User: What surface does this antibody Fv cover on its target, the cell division protein ZapA from Thermosipho?

Target: MIKKRFNINGRNYIVESDSDEKILDYIEKRIKELNEKYEELSSTDERFLVMLCELIEREYYLTEKINEILKRLNDLEERSLEDRSI

Starting design: VH: EVQLLESGGGLEQPGGSLRLSCVVSGFDFSLSSMNWVRQAPGKGLEWVAIIRPGISYTYHADSVKGRFTISRDDSKNTLFLQMNNLRAEDTAVYYCTTGPLGPGYDHMEFWGQGTLVTVSS VL: DIVMTQSPLSLPVSPGEPASISCRSTQSLEYVDGNKLDWYLQKPGQSPQLLIYLASNRASGVPDRFSGSGSGTYFTLKISRVEAEDFGVYYCVQHKKIRHTFGQGTKLEIK

Predicted starting complex, target first:
Amino acid sequence: MIKKRFNINGRNYIVESDSDEKILDYIEKRIKELNEKYEELSSTDERFLVMLCELIEREYYLTEKINEILKRLNDLEERSLEDRSI
Amino acid sequence: EVQLLESGGGLEQPGGSLRLSCVVSGFDFSLSSMNWVRQAPGKGLEWVAIIRPGISYTYHADSVKGRFTISRDDSKNTLFLQMNNLRAEDTAVYYCTTGPLGPGYDHMEFWGQGTLVTVSS
Amino acid sequence: DIVMTQSPLSLPVSPGEPASISCRSTQSLEYVDGNKLDWYLQKPGQSPQLLIYLASNRASGVPDRFSGSGSGTYFTLKISRVEAEDFGVYYCVQHKKIRHTFGQGTKLEIK
Repeated sequence: MIKKRFNINGRNYIVESDSDEKILDYIEKRIKELNEKYEELSSTDERFLVMLCELIEREYYLTEKINEILKRLNDLEERSLEDRSI
Repeated sequence: EVQLLESGGGLEQPGGSLRLSCVVSGFDFSLSSMNWVRQAPGKGLEWVAIIRPGISYTYHADSVKGRFTISRDDSKNTLFLQMNNLRAEDTAVYYCTTGPLGPGYDHMEFWGQGTLVTVSS
Repeated sequence: DIVMTQSPLSLPVSPGEPASISCRSTQSLEYVDGNKLDWYLQKPGQSPQLLIYLASNRASGVPDRFSGSGSGTYFTLKISRVEAEDFGVYYCVQHKKIRHTFGQGTKLEIK
């Protein structure tokens, strides 16, 4: 059981987890990065909203990139099958 | 190919207003943060403002806060800077900038050629 | 605000010689995805162009004579052999915070 302390907008949050320490370290660093990035937002709720929106926007962006790659791979597979017919 | 084209610069008097535009092509504007950066004659680069994608939160340098407003129209791939209550120290070339790596990566890889704003009596 | 300080402010160099420019920040720029520091070159009459991103990665089309290094609060841009197209003003910029801040610039000029 690992304990991590997150400081966001002057408030401490303590979480316990059985997760891999490498994953927890990554989470801690990402939360710290976003908290420092948006330090001008003094409202804790507003800061959390903006931090969450950045992560969701990044997820959406990466999903679109993955879908584009999958589409290109499918097109290449279809062309390979066509070249072998006849 | 990515192109950013600024327009709307010109000569204005102190207390006046200008609206700068930046039209973006060859790039998916809707998922990128956009910036304005300015350079006064003979001086270095100064960051002015950023607008996020999505819910479009904005941040402005203290030197322009309350006077300048960054905005975007994703349907027209256009970034704006509304400049009110202009001062002589706002005289600069204004660049629009963005980067290709998406949300959270605020690199300024793509730059326009700039538009000159001159504020004098 | 994170203050970025460049040294030297002017660097006379003969073509063919090496050059080194430093950038110091008042806070660590180190983070999970690297150091939040980029290098730009502005040639006379042109827009700035990205040279190095995240302290050490060359941007597309940038020759391998340019290299970036450093971490934390101290960063270096090196040119192994200066060529005619390399003269201009070099800027470092931090983007760890939403408010970007530039160094004051280093003018690379013919000796």

Reply: It covers a mostly helical surface, from about target Y26 to Y61, where glutamates, lysines and arginines mix with tyrosines and aliphatic side chains. Every structure, gain, loss and tie here is computed rather than measured. Numbering runs sequentially along each chain, and binder residues are marked heavy or light.

User: Characterise the outcome of heavy P53R+Y59V.

Reply: Predicted binding is impaired, so the starting design remains the reference, our best so far. Heavy P53 grazes target E57, and heavy Y59 rests on target Y38. Valine may lose that ring packing, but the mutant has no reliable pose to check.

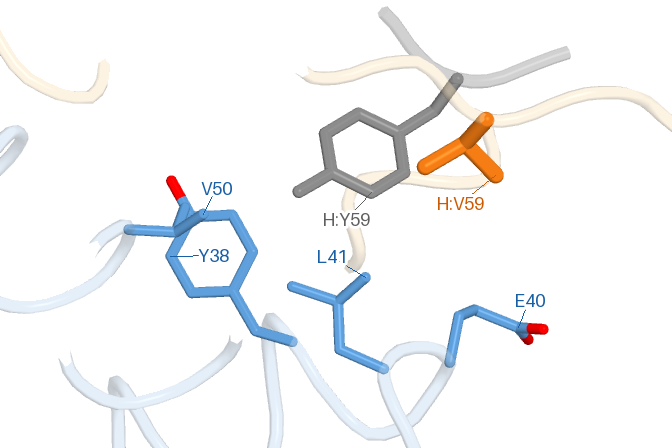
Heavy Y59V beside target Y38, E40, L41 and V50, with the old side chain gray, the new orange and the target blue. In every panel, a dashed line is a polar contact in that particular model; the text follows the consensus of the predictions, so the two can differ.

User: Say we introduce heavy L31F+L101W with light I98E. Gain, loss, or no real change?

Reply: A predicted loss. In the reference, heavy L31 meets target Y60 and Y61, heavy L101 makes a backbone hydrogen bond to target R58, and light I98 lies against target K37. The mutant's placement is too uncertain to reveal a cause.

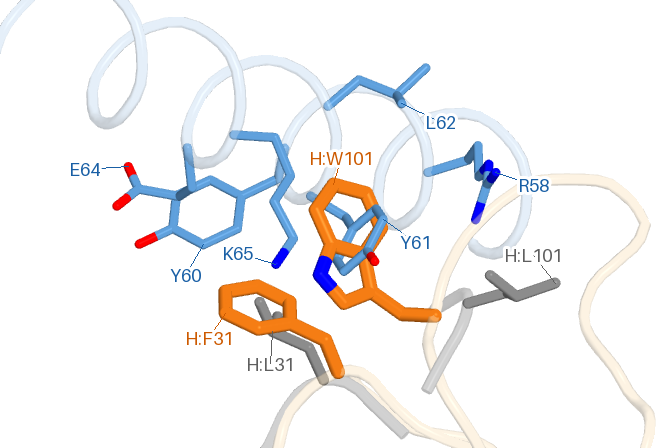
Heavy L31F+L101W, laid onto the reference pose, near target R58, Y60, Y61 and E64.

User: Heavy L31R+Y57I: good idea or bad?

Reply: Bad idea; modelled binding drops. Heavy L31's contact with target Y60 and Y61 may suffer from the charge, and heavy Y57's with target E46 and V50 from losing the ring. No dependable pose confirms either.

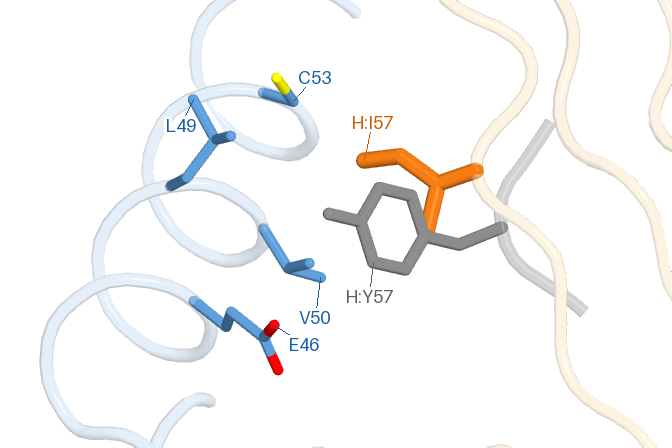
Heavy Y57I near target E46, L49, V50 and C53.

User: How does heavy Y57F+D106K compare with the reference?

Reply: It is predicted to fall short. Heavy D106 forms a salt bridge with target K37, so lysine could turn attraction into repulsion. However, heavy Y57 also loses its hydroxyl, and the new contacts are uncertain.

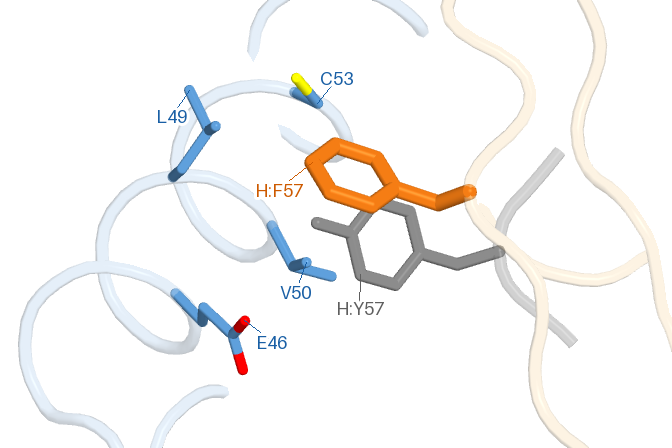
Heavy Y57F near target E46, L49, V50 and C53.

User: Does heavy L101W+Y105S with light V32Y improve binding?

Reply: No, computed binding is on a par, and the reference stands. Heavy W101 trades a backbone bond to target R58 for packing on Y61 and E64, while heavy S105 loses touch with target R58. Light Y32 keeps target R30, leaves Y26 and K29, and gains a backbone bond to E33, whose salt bridge with light K36 disappears. These shifts may cancel.

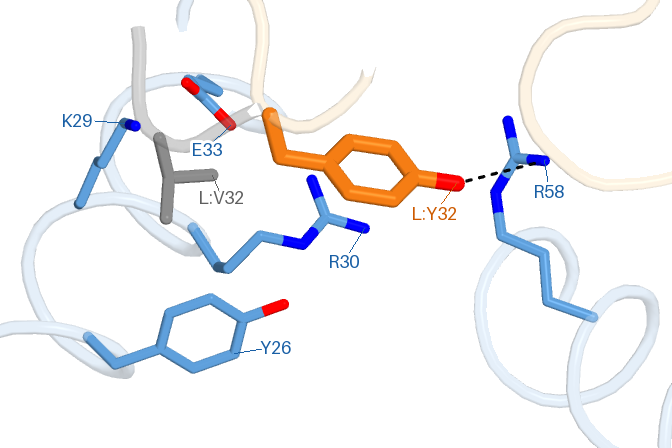
Light V32Y among target Y26, K29, R30 and E33.

User: Does heavy I55W+Y57F favour binding or disfavour it?

Reply: It disfavours it in the prediction. Heavy I55 sits against target C53, and heavy Y57 against target E46 and V50. Tryptophan might crowd this helix, though without a trustworthy pose that is conjecture.

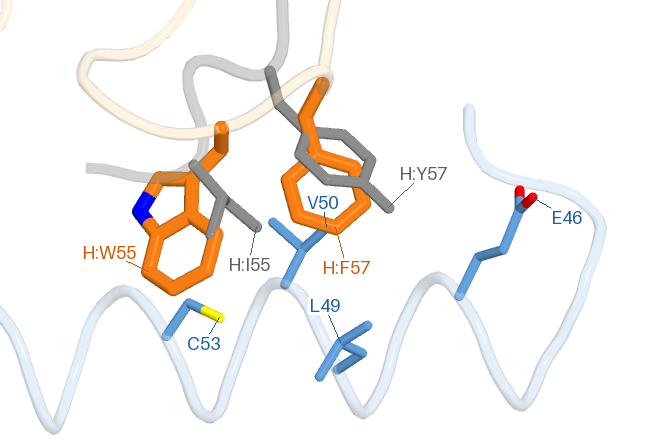
Heavy I55W+Y57F beside target E46, L49, V50 and C53.

User: What is the outcome of light Y31S+V32L?

Reply: Improved predicted binding, making this the reference. In CDR-L1, light S31 still touches target E33. Light L32 keeps target Y26, K29 and R30, adding packing and a backbone hydrogen bond with E33. Light D33 gains salt bridges to target R30 and R58, although CDR-H3 loses backbone bonds to target R58 and Y61. Together, the changes may seat the light loop better.

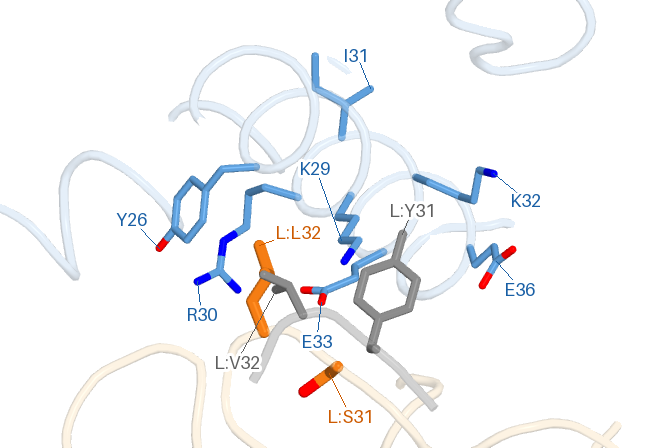
Light Y31S+V32L against target Y26, K29, R30 and E33.

User: Say we add heavy R52Q+G104D. Gain, loss, or neither?

Reply: A computed loss. Heavy Q52 retains packing and a hydrogen bond with target Y38, but loses arginine's contact with V50 and salt bridge to E57. Heavy D104 finds no steady partner, and light I98 leaves target K37. Either removing a positive charge or adding a negative one could hurt near these glutamates.

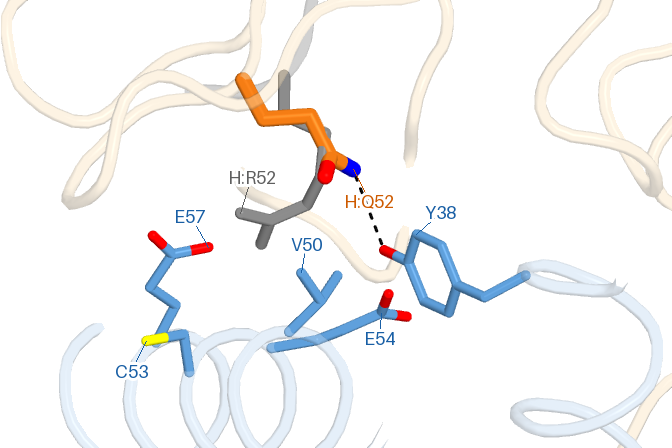
Heavy R52Q near target Y38, V50, E54 and E57.

User: Heavy G54S with light K96R: good idea or bad?

Reply: Good idea; predicted affinity rises, and both changes carry forward. Heavy S54 hydrogen-bonds to target E57, which glycine only brushes. Light R96 keeps the salt bridge to target E36 and adds packing on E33, despite nearing positive K32. Light S31 also bonds to target E33. Better pairing with glutamates plausibly helps, through either change or both.

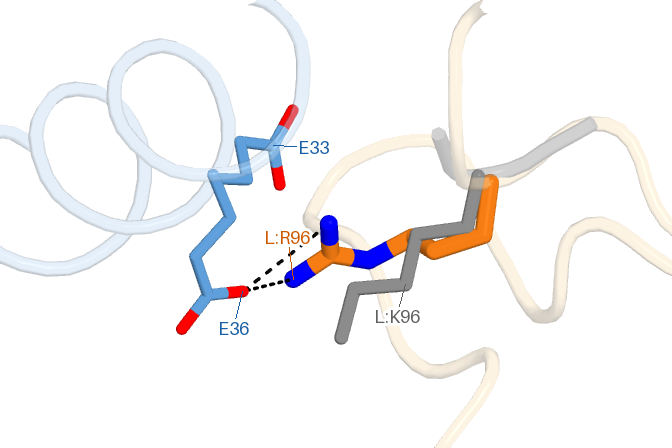
Light K96R beside target E33 and E36.

User: How does heavy L101N+G102I with light R96K compare?

Reply: It closely matches the reference in predicted affinity and is not kept. Heavy N101, like leucine, only skims target Y61, while heavy I102 now packs against that ring. Light K96 keeps target E36 but leaves E33, and light S31 loses its hydrogen bond, possibly offsetting the new packing.

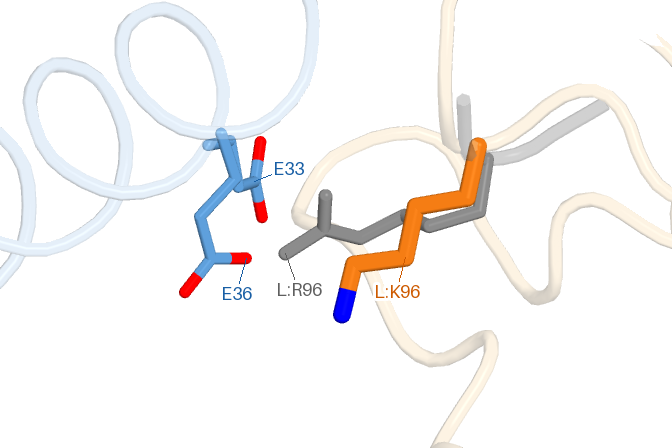
Light R96K beside target E33 and E36.

User: Does heavy Y59F+L101N+G102I improve binding?

Reply: Yes, modelled binding improves, and this becomes the reference. Heavy F59 keeps target Y38 and swaps E40 for L41, a suitable neighbour for a nonpolar ring. Heavy I102 again covers target Y61, with heavy N101 barely involved. Heavy K65, in the framework, gains a salt bridge to target E40, and light R96 and I98 bond to the target backbone at E33 and K37. The previous mutant differs at both heavy 59 and light 96, so neither earns sole credit.

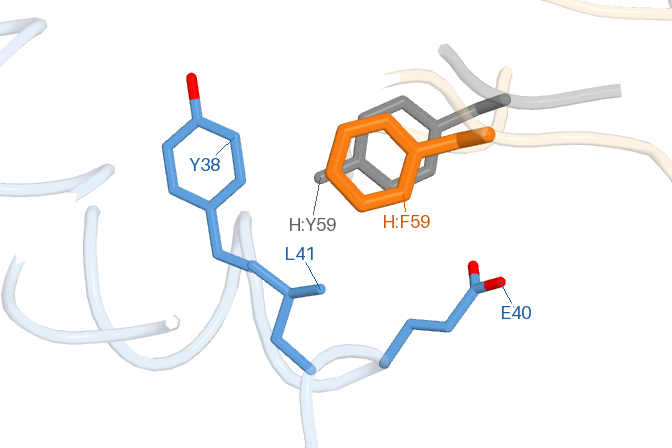
Heavy Y59F beside target Y38, E40 and L41.

User: Does heavy R52K+D106E favour binding or disfavour it?

Reply: Neither, the prediction suggests, so the reference stays. Heavy K52 still hydrogen-bonds to target Y38, and its salt bridge moves from E57 to E54. Heavy E106 still pairs with target K37. Each approaches a like charge, but preserving the ion pairing may suffice.

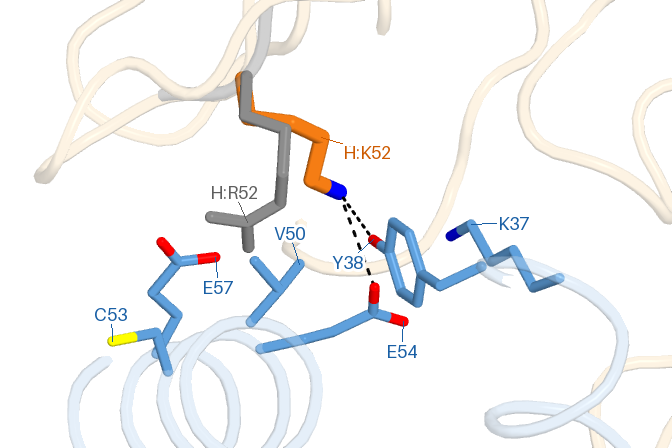
Heavy R52K among target K37, Y38, E54 and E57.

User: Characterise heavy G104R with light R96N.

Reply: Predicted binding is essentially unchanged, and neither change is kept. Heavy R104 hardly reaches target R58, and light N96 gives up target E33 and E36. A new salt bridge from heavy R52 to target E54 may compensate, as may less repulsion from target K32.

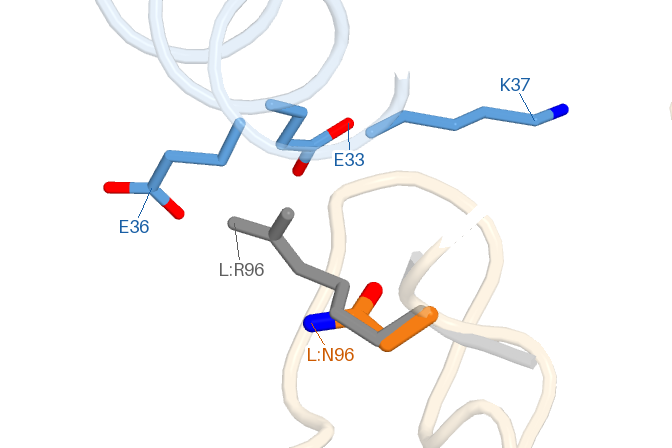
Light R96N near target E33, E36 and K37.

User: Say we combine heavy Y57F with light L32F+D33A. Gain, loss, or no real change?

Reply: An expected loss. Heavy F57 keeps target L41 and V50 while exchanging E46 for L49. Light F32 loses target K29, and light A33 forfeits the salt bridges to target R30 and R58. Those bridges are a plausible cause, though no mutant isolates them.

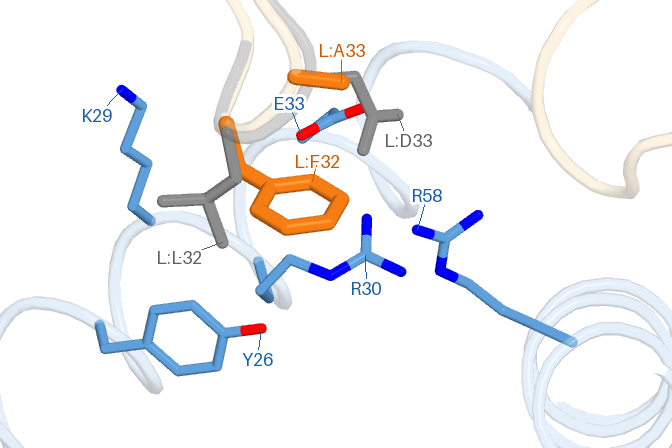
Light L32F+D33A near target Y26, K29, R30, E33 and R58.

User: Heavy F59W with light R96H: good idea or bad?

Reply: Neither, really. Computed binding holds steady, and the reference remains. Heavy W59 keeps target Y38 and L41 and adds E40, which loses its salt bridge with heavy K65. Light H96 leaves target E33 and holds E36 by a hydrogen bond instead of a salt bridge. Broader packing may balance the polar losses.

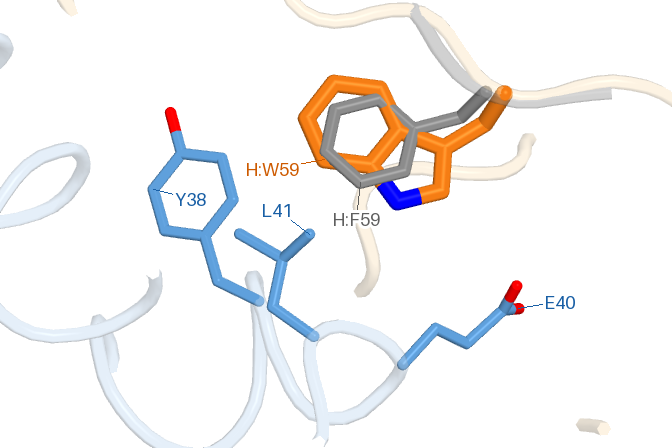
Heavy F59W beside target Y38, E40 and L41.

User: How does heavy Y57H with light L32V compare?

Reply: It is predicted to match the reference closely and does not replace it. Heavy H57 keeps target V50 but loses L41 and E46. Light V32 retains leucine's contacts and also packs on target E33, suggesting either aliphatic side chain fits.

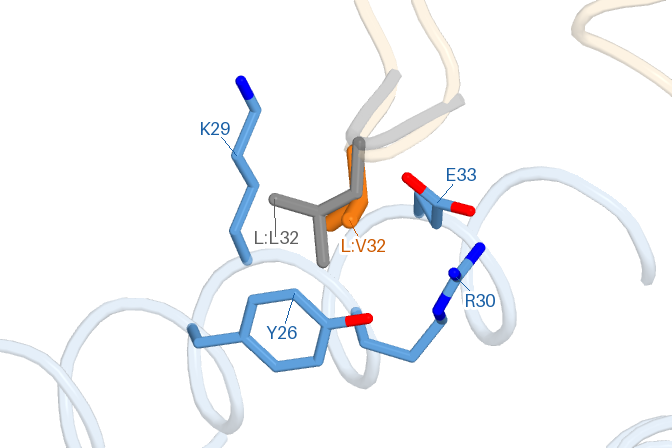
Light L32V among target Y26, K29, R30 and E33.

User: Which design is best overall?

Reply: The one carrying heavy G54S+Y59F+L101N+G102I and light Y31S+V32L+K96R. It is predicted to bind far better than the start, with a confidently modelled interface.

Final design: VH: EVQLLESGGGLEQPGGSLRLSCVVSGFDFSLSSMNWVRQAPGKGLEWVAIIRPSISYTFHADSVKGRFTISRDDSKNTLFLQMNNLRAEDTAVYYCTTGPNIPGYDHMEFWGQGTLVTVSS VL: DIVMTQSPLSLPVSPGEPASISCRSTQSLESLDGNKLDWYLQKPGQSPQLLIYLASNRASGVPDRFSGSGSGTYFTLKISRVEAEDFGVYYCVQHRKIRHTFGQGTKLEIK

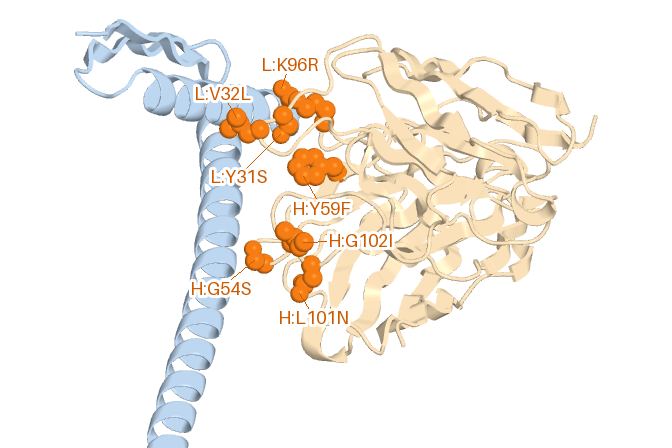
The final complex, with the target pale blue, the binder pale orange and side chains that differ from the start as orange spheres.

User: What does this target want from a binder?

Reply: The predictions favour matched charges around nonpolar packing, though the changes come in groups, so individual roles are inferred. Basic residues at heavy 52 and light 97 and 99 meet target E57 or E54, E39 and E40, respectively. Acids belong at heavy 106, facing target K37, and light 33, facing target R30 and R58. Serines at heavy 54 and light 31 supply hydrogen bonds to target E57 and E33, while light 96 tolerates several polar side chains.

For packing, they favour an aromatic at heavy 59 against target Y38 and L41, and tyrosine or histidine at heavy 57 over target V50. Aliphatic residues suit heavy 31 and 102 at target Y61, heavy 55 at target C53, light 32 at target Y26 and light 98 at target K37.

They argue against removing or reversing the charges at heavy 52, heavy 106 and light 33, and suggest caution with valine at heavy 59 or bulkier residues at heavy 31 and 55.